# A nanobody against a bacterial DUF1330 protein

The surface our nanobody covers, on a bacterial DUF1330 domain-containing protein, is mostly helical. A loop and helix near the target's N-terminus lie beside helices from much later in the chain, presenting a mixture of nonpolar, polar and charged side chains.

Here is the target: MNVENQVQPDPEQIALFVKTEGPVCMVNLLKFKERAEYADGRTTDLTGYEAYSLYATQMRKLVEASGGTFHFTAACVGMLLGKVDEEWDWVGIVEYPSTRAMLEIASSEAFQSIEVHRVAGLKGQLNITTQQSDL

And here is the starting nanobody: EVQLVESGGGLVQPGGSLRLSCTASGMTFVYFIMGWYRQAPGNQRELAATIDLFDEAKYADSVKGRFTISRDKNTVYLQMNSLKPEDTAVYYCHLKLYYFGRPSEDYWGQGTQVTVSS

Predicted structure:
């Protein structure tokens, strides 16, 4: 099983994503840079986690305004079972009322103003589309 | 590099039909809107029809019921039926791309002449 962390979806992933109907719970597996690296070259003492946290604090507000919810956020403290070449640092489960709602946030000016912090802090991630089950 | 390749157009009699197509290539995005704007001589460029990533279509009032926009991946089609002399214009493919963390960008095709004349 190959795992490839990324920071942006590709067009085929987007095409499949938009076909999902109803609310989605996005499972985020996050890997941070040791030090934040801003695209504009600014000097910073922030860790990758600290820069990502600037994004995440504001993103929570955008998600809640759209009718979404941060269900779970936690630090990854170890692997009980399984092996990967590079372990994730954090997990977040964020519910959106629809895939349109998520992409409207992601394409918004409000998101644009905070995305610089996400990219500065994030080495890469998986973002898994799920839908809540009765089980 | 983003590129738009337009095709279709031409001369047609009133009541006739034409189909325009536009293919976008070389793009990345989180969201997009594609569509057609038109410009008659002496007029401002105006919206004819758009379709978004979720296949939600929008039409100008002047073309509703006669034009149908559709999409297959990165290609949009404008089926123009019941054409009128008032539909004579240059039709421009338009693509608006949205990104993570960057301003949206607009791309325009070269334009395709549609002439409706008896």
């Amino acid at each position: 099983m190959n795992v490839e962390n990324q920071v942006q979806p590709d067009p085929e992933q987007i095409a499949l994503f938009v076909k999902t109907e109803g609310p989605v719970c996005m499972v985020n597996l996050l890997k941070f840079k040791e030090r934040a690296e801003y695209a504009d070259g600014r000097t910073t003492d922030l860790t990758g986690y600290e820069a990502y946290s600037l994004y995440a604090t504001q993103m929570r507000k955008l998600v809640e305004a759209s009718g979404g919810t941060f269900h779970f956020t936690a630090a990854c403290v170890g692997m009980l079972l399984g092996k990967v070449d590079e372990e994730w640092d954090w997990v977040g489960i964020v519910e959106y009322p629809s895939t349109r709602a998520m992409l409207e946030i992601a394409s918004s000016e409000a998101f644009q103003s905070i995305e610089v912090h996400r990219v500065a802090g994030l080495k890469g991630q998986l973002n898994i589309t799920t839908q809540q089950s009765d089980l | 590099e983003v590129q738009l390749v337009e095709s279709g157009g031409g001369l047609v009699q009133p009541g006739g039909s034409l189909r325009l197509s536009c293919t976008a290539s070389g793009m990345t995005f989180v969201y997009f809107i594609m569509g057609w704007y038109r410009q008659a001589p002496g007029n401002q460029r105006e919206l004819a029809a758009t379709i978004d990533l979720f296949d939600e279509a929008k039409y100008a009032d002047s073309v509703k019921g006669r034009f149908t926009i559709s999409r297959d991946k990165n290609t949009v089609y404008l089926q123009m039926n019941s054409l009128k002399p008032e539909d004579t214009a240059v039709y421009y493919c338009h693509l608006k791309l949205y990104y993570f963390g960057r301003p949206s960008e607009d791309y325009w095709g070269q334009g395709t002449q549609v002439t409706v004349s008896s």

Every structure and every change in binding here comes from prediction, not from measurement. Residues are numbered sequentially along each chain, without an antibody numbering scheme.

At the start, the binder's CDR1 rests Phe29 against target Pro11 and Ile14, and Tyr31 against Ser107. Its CDR2 sets Leu53 and Phe54 around target Val18, while Asp52 and Glu56 form salt bridges with target Arg100. Its CDR3 brings Tyr98 to target Ser107, and Phe100 to the area around Phe111. We compare each mutant with the working design, the best one so far, beginning with this sequence.

## The three loops and their nonpolar contacts

We begin with F29L+Y31F, and predicted affinity decreases. CDR1 gives up the ring that lies against target Pro11 and Ile14, along with the hydroxyl of the tyrosine beside Ser107. Both mutations are conservative, yet the mutant cannot be placed reliably on the target, so its new contacts are unknown.

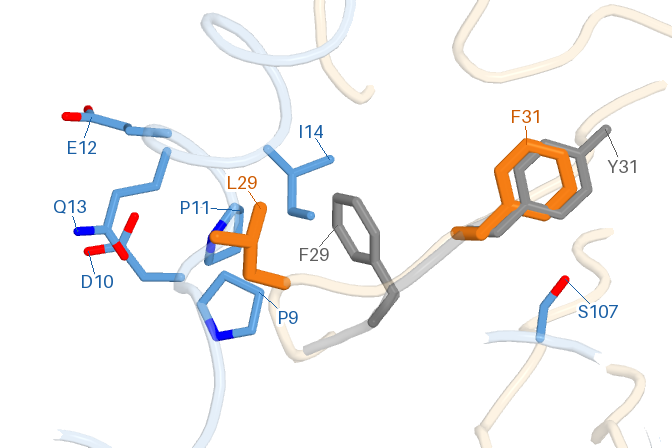
F29L+Y31F is laid onto the working design's pose near target Pro11, Ile14 and Ser107, with old side chains gray, new ones orange and target residues blue. In every panel, a dashed line is a polar contact in that particular model; only those that persist from model to model count as bonds in the text.

With Y31Q+P103F, predicted affinity decreases sharply. Before the change, binder Tyr31 leans on target Ser107, and Pro103 in CDR3 only grazes target Gln112. No trustworthy arrangement emerges afterward. Proline restricts the backbone, so its loss could unsettle the loop, though the missing tyrosine ring could matter too.

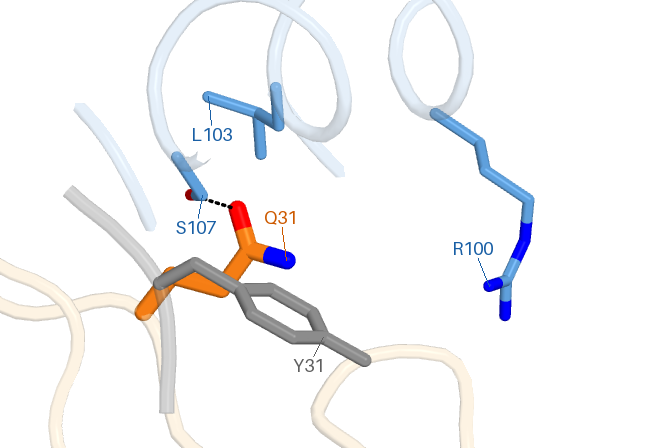
Y31Q is shown with target Arg100, Leu103 and Ser107.

L53S+P103G also brings a large decrease in predicted affinity, and leaves the binding position uncertain. A small, polar serine is probably a poor substitute for leucine against target Ile14 and Val18, while glycine may loosen CDR3 near target Gln112.

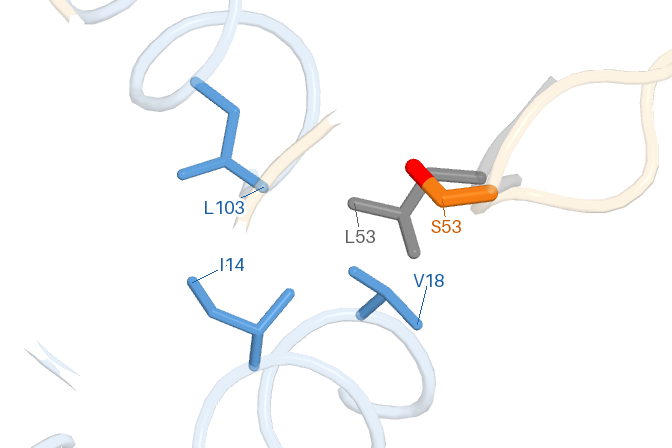
L53S is overlaid on the working design's pose beside target Ile14, Val18 and Leu103.

Now take E56D+Y98P: predicted affinity decreases. The shorter acid in CDR2 keeps the salt bridge to target Arg100, but proline in CDR3 loses the tyrosine's hold on target Ser107. The nanobody shifts, its Tyr31 moving from target Ser107 to Pro11 and Ile14 as its Tyr99 takes up Ser107. Binder Phe29 and Leu53 both leave Ile14. The proline may be reshaping the loop.

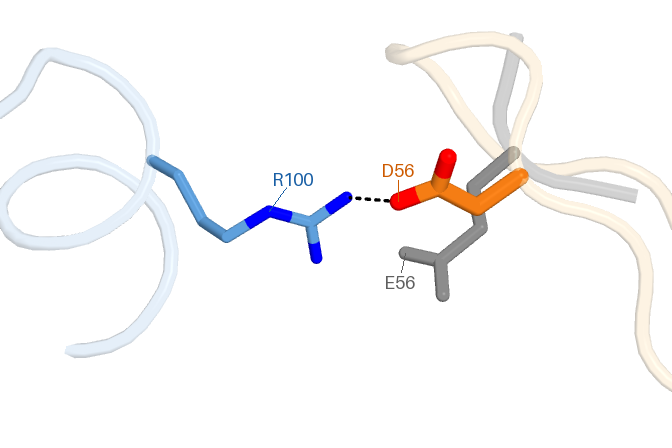
E56D appears beside target Arg100.

Predicted affinity decreases steeply for L53K+F100L. Lysine puts a charge where CDR2 meets the nonpolar target residues Ile14 and Val18. Leucine removes the CDR3 ring that spans target Gln8, Pro9, Ala106 and Phe111. Either could be costly, and we have no dependable model of the new interface.

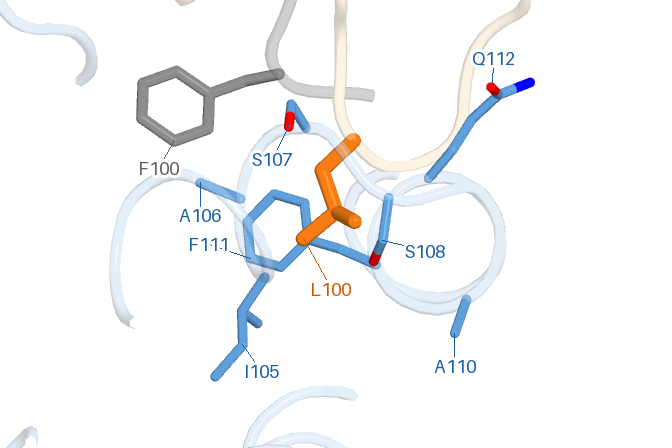
F100L is superimposed on the working design's pose near target Ala106, Ser107 and Phe111.

For F29R+R102Y, the decrease in predicted affinity is again large, and the mutant's placement is unresolved. A charged arginine seems ill suited to target Pro11 and Ile14, where the phenylalanine sits. Binder Arg102 only brushes target Gln112, but we cannot dismiss its replacement as harmless.

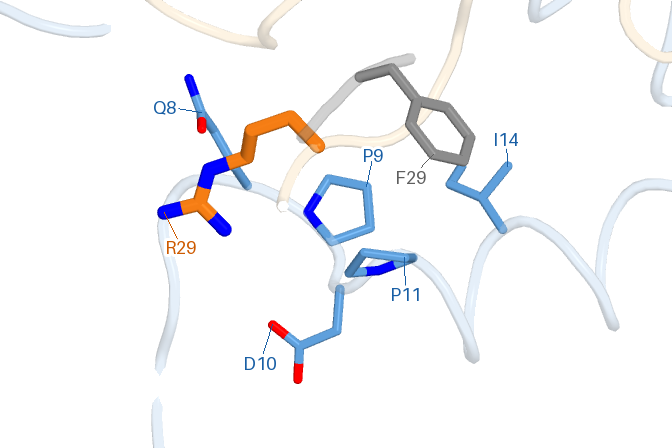
F29R is shown near target Pro9, Asp10, Pro11 and Ile14.

Next comes L53I+Y98Q, which decreases predicted affinity. The CDR2 side chain facing target Ile14 and Val18 stays nonpolar but branches differently, while a flexible amide replaces the CDR3 ring on target Ser107. Without a credible bound structure, the contacts cannot tell us why the pair fares worse.

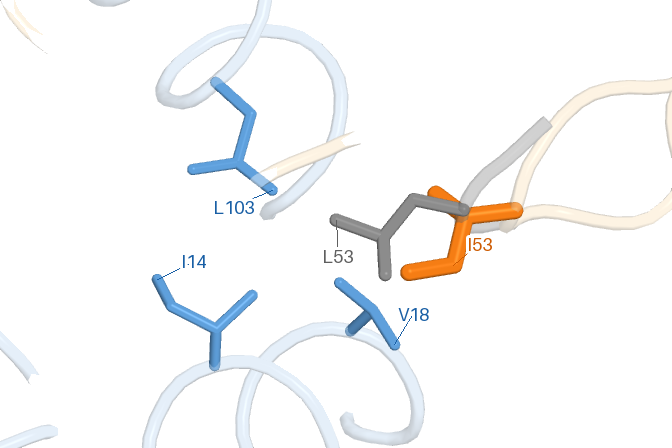
L53I is drawn with target Ile14, Val18 and Leu103.

With V30I+L53I, predicted affinity increases. In CDR1, Val30 scarcely reaches target Ile14, Leu103 and Ala106, whereas isoleucine, larger by one carbon, settles against Ile14, Ala106 and Ser107. Binder Ile53 keeps target Val18 but gives up Ile14. Binder Phe29 also leaves Ile14, and Tyr31 leaves Ser107. Better filling of the space between target helices is a plausible explanation, although neither mutation is tested alone. We carry both into the working design.

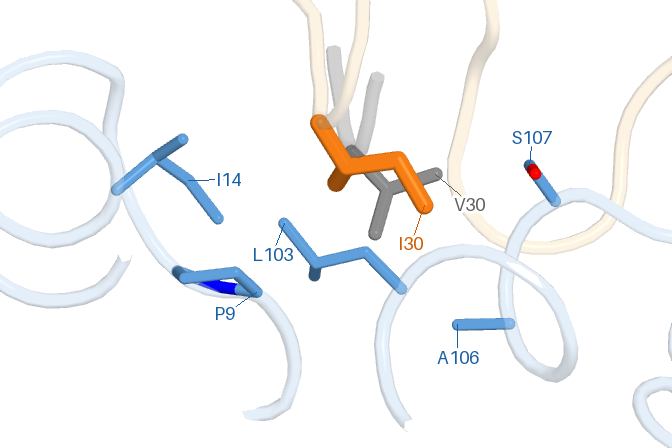
V30I sits among target Pro9, Ile14, Leu103, Ala106 and Ser107.

## Binder Phe54 and the tip of CDR3

On this new background, F54V+F100I decreases predicted affinity greatly. In the working design, binder Phe54 nestles among target Val18, Thr99, Arg100 and Leu103, and binder Phe100 now meets target Gln8, Ala106, Phe111, Glu115 and Arg118. Smaller, branched side chains may fail to span these patches, though the mutant gives us no reliable structure to check.

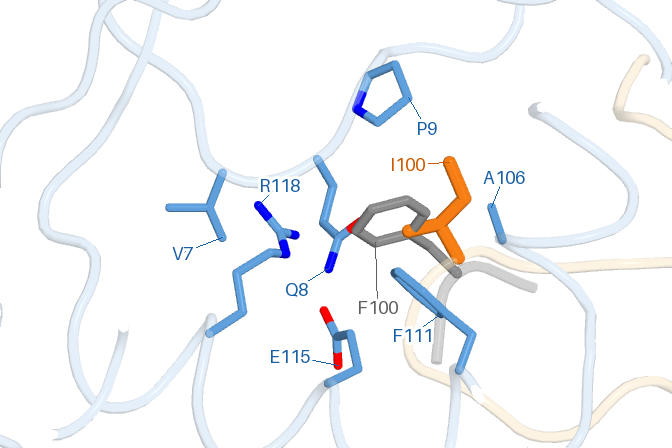
F100I is shown with target Gln8, Ala106, Phe111, Glu115 and Arg118.

A large decrease in predicted affinity also follows F54L+G101P, with no clear binding position. Leucine keeps the nonpolar character at the target's Val18 and Leu103 patch, but lacks a flat aromatic face. Binder Gly101 skims target Ala106, Phe111, Gln112 and Glu115, and proline may forbid a backbone shape needed there.

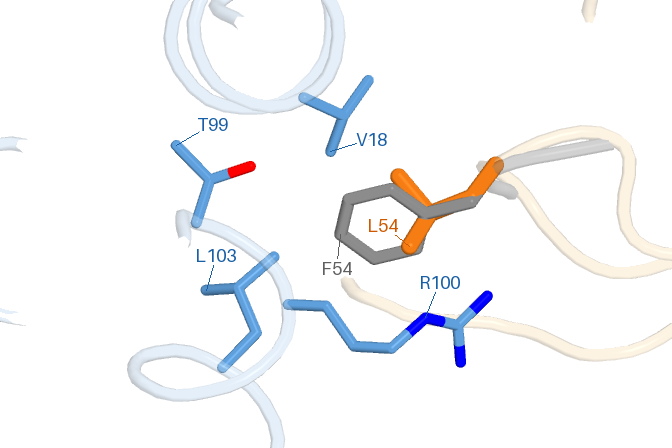
F54L is laid onto the working design's pose among target Val18, Thr99, Arg100 and Leu103.

What about Y99F+G101R? Predicted affinity decreases sharply, even though new contacts appear. Binder position 99 goes from a faint touch on target Ala106 and Ser107 to a backbone hydrogen bond with Gln112, and binder Arg101 reaches target Val119. Meanwhile, binder Phe100 loses target Arg118. These changes do not readily explain so large a drop.

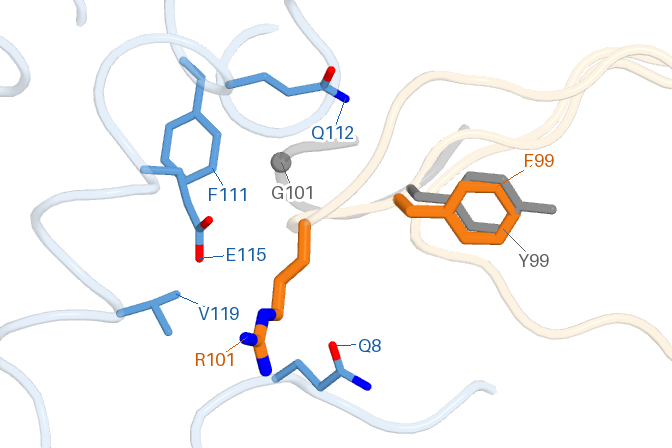
Y99F+G101R appears with target Gln8, Phe111, Gln112, Glu115 and Val119.

Y98T+G101T decreases predicted affinity as well. Binder Thr98 still touches target Ser107, and Thr101 goes beyond glycine's light contacts, meeting target Val7 and hydrogen bonding to Gln8. However, binder Ile30 loses Ser107. Perhaps the added contacts fail to repay the loss of that packing, the tyrosine ring or glycine's freedom.

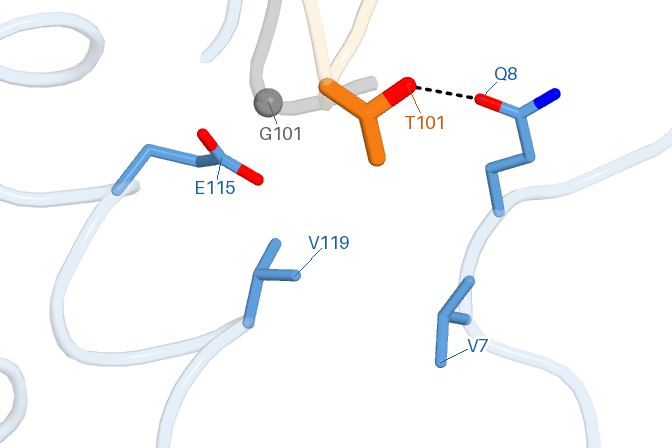
G101T is shown near target Val7, Gln8, Glu115 and Val119, with the working design laid onto the mutant's pose.

## CDR2 beside target Val18 and Arg100

For I53V+E56W, predicted affinity decreases by a wide margin. Valine shortens the side chain resting on target Val18. Tryptophan replaces a glutamate that by now only brushes target Arg100, adding bulk and removing a complementary charge. Both are possible causes, since the new contacts cannot be assigned.

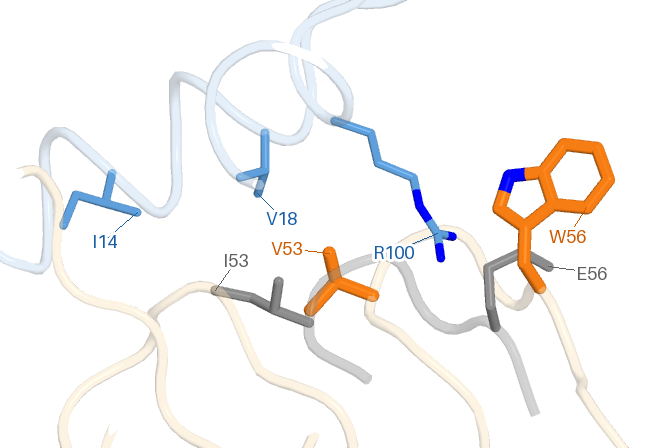
I53V+E56W is drawn beside target Ile14, Val18 and Arg100.

F54T+G101S produces a steep decrease in predicted affinity, and no convincing complex. Threonine offers far less nonpolar surface than phenylalanine to target Val18 and Leu103, while serine adds a side chain near target Phe111. Every replacement of binder Phe54 or Gly101 so far accompanies a loss, although always alongside another mutation.

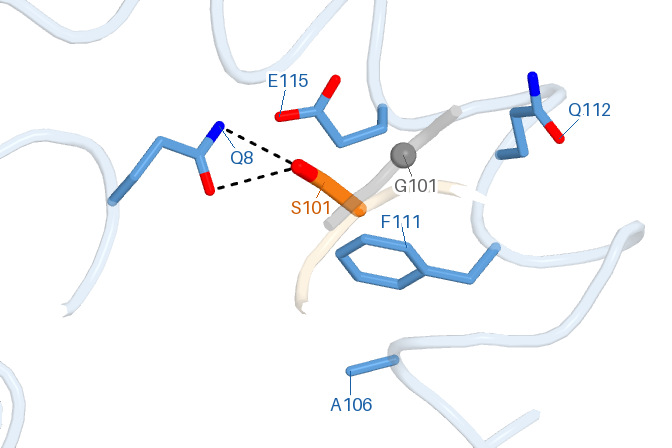
G101S is shown among target Gln8, Ala106, Phe111, Gln112 and Glu115.

Turning to I53Y+E56D, we see predicted affinity decrease. Binder Asp56 makes a salt bridge with target Arg100, but Tyr53 leaves target Val18 and hardly reaches Ala15. The nanobody moves, bringing its Tyr31 and Tyr98 onto target Leu103 and its Phe54 onto Lys19. Its Phe29 loses target Pro11, and its Ile30 loses Ala106 and Ser107. Tyrosine may be too bulky for the previous fit.

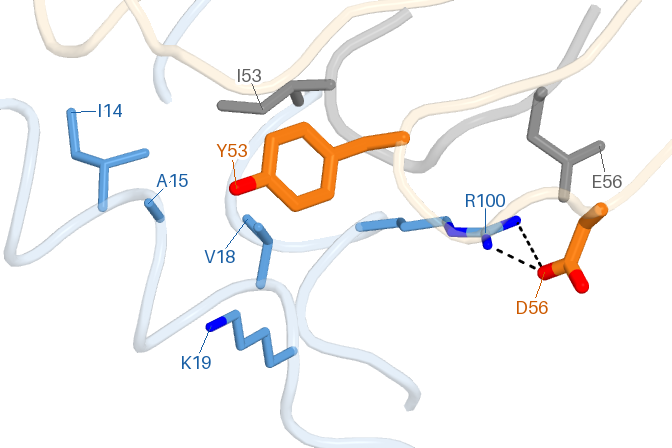
I53Y+E56D appears with target Ala15, Val18, Lys19 and Arg100.

## Around target Pro11 and Phe111

With F29L+F100I, predicted affinity decreases. Binder Leu29 retains only a glancing contact with target Pro11. Binder Ile100 keeps target Ala106 and Phe111 and adds Pro9, but loses Gln8, Glu115 and Arg118. A hydrogen bond forms between the backbones of binder Gly101 and target Ala106, while binder Ile30 slips off Ala106 and Ser107. The lost packing may outweigh the new bond.

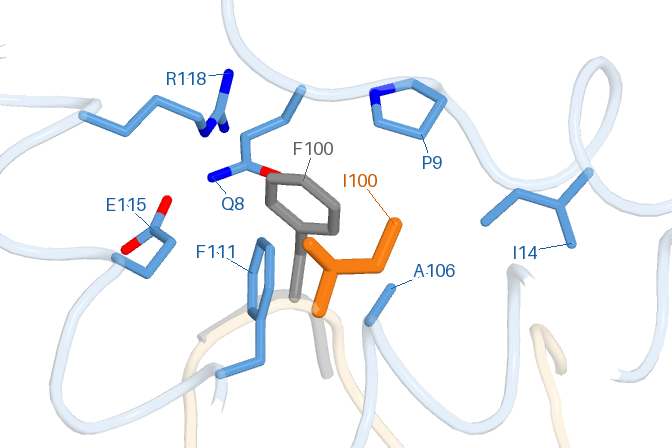
F100I is drawn with target Gln8, Pro9, Ala106, Phe111, Glu115 and Arg118.

With E56D+F100M, predicted affinity increases. Binder Asp56 turns a marginal contact with target Arg100 into a salt bridge. Binder Met100 keeps target Gln8, Ala106 and Phe111 while letting go of Glu115 and Arg118, and binder Phe29 regains target Ile14. A flexible, unbranched methionine may adapt well to this patch, and the charge pair may help, but we cannot separate their effects. Both mutations join the working design.

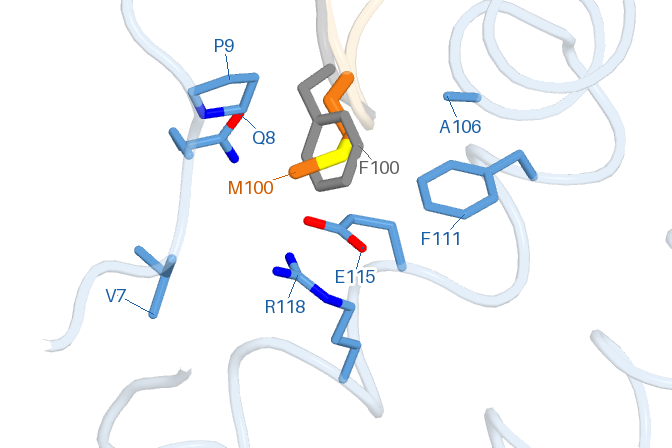
F100M is shown among target Gln8, Pro9, Ala106, Phe111, Glu115 and Arg118.

F29Y+S104A leaves predicted affinity essentially unchanged. Binder Tyr29 keeps a ring against target Pro11, though it loses Ile14, and position 104 in CDR3 has no lasting target contact as either serine or alanine. The working design stays as it is.

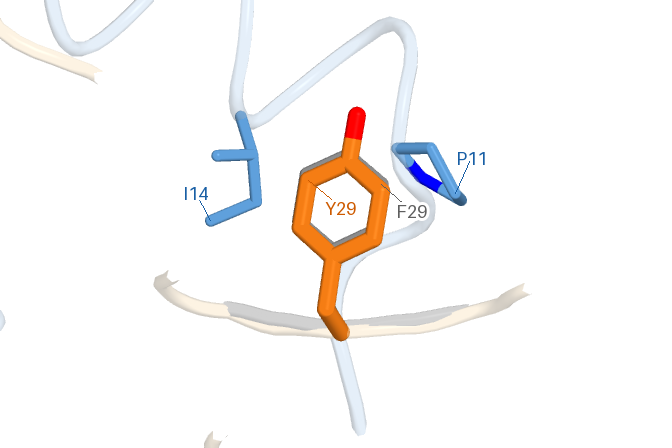
F29Y appears beside target Pro11 and Ile14.

## The interface as a whole

The best design overall carries V30I+L53I+E56D+F100M. Its predicted affinity is far higher than the starting nanobody's, and we can have moderate confidence in its modelled interface.

Here is its sequence: EVQLVESGGGLVQPGGSLRLSCTASGMTFIYFIMGWYRQAPGNQRELAATIDIFDDAKYADSVKGRFTISRDKNTVYLQMNSLKPEDTAVYYCHLKLYYMGRPSEDYWGQGTQVTVSS

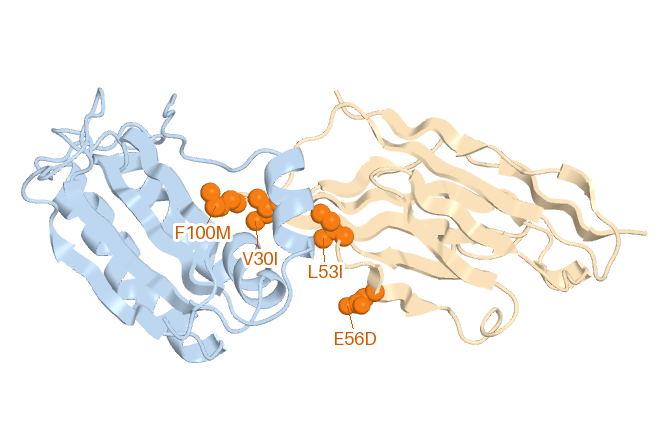
The whole final complex shows the target in pale blue and the binder in pale orange, with the side chains changed by V30I+L53I+E56D+F100M as orange spheres.

So what does this target want from a binder? Because the mutations come in pairs, each preference is an inference. The predictions favor well-fitted nonpolar side chains across the helices. In CDR1, that means an aromatic ring at position 29 against target Pro11, and isoleucine at 30 reaching target Pro9, Ile14, Ala106 and Ser107. In CDR2, it means isoleucine at 53 on target Val18, and phenylalanine at 54 among target Val18, Thr99, Arg100 and Leu103. Beside them, the binder's Asp52 and Asp56 complement the charge of Arg100.

In CDR3, the predictions favor tyrosine at 98 on target Ser107, methionine at 100 against target Gln8, Ala106 and Phe111, and keeping the binder's Gly101 and Pro103. Between those two, Arg102 makes a backbone hydrogen bond to target Gln112.

They argue against positive charge at binder position 29 or 53, a much smaller or bulkier residue at 53, loss of the ring at 54 or 98, and branched aliphatic side chains at 100. Nor do they reward an extra hydrogen bond in CDR3 when it comes at the expense of existing packing.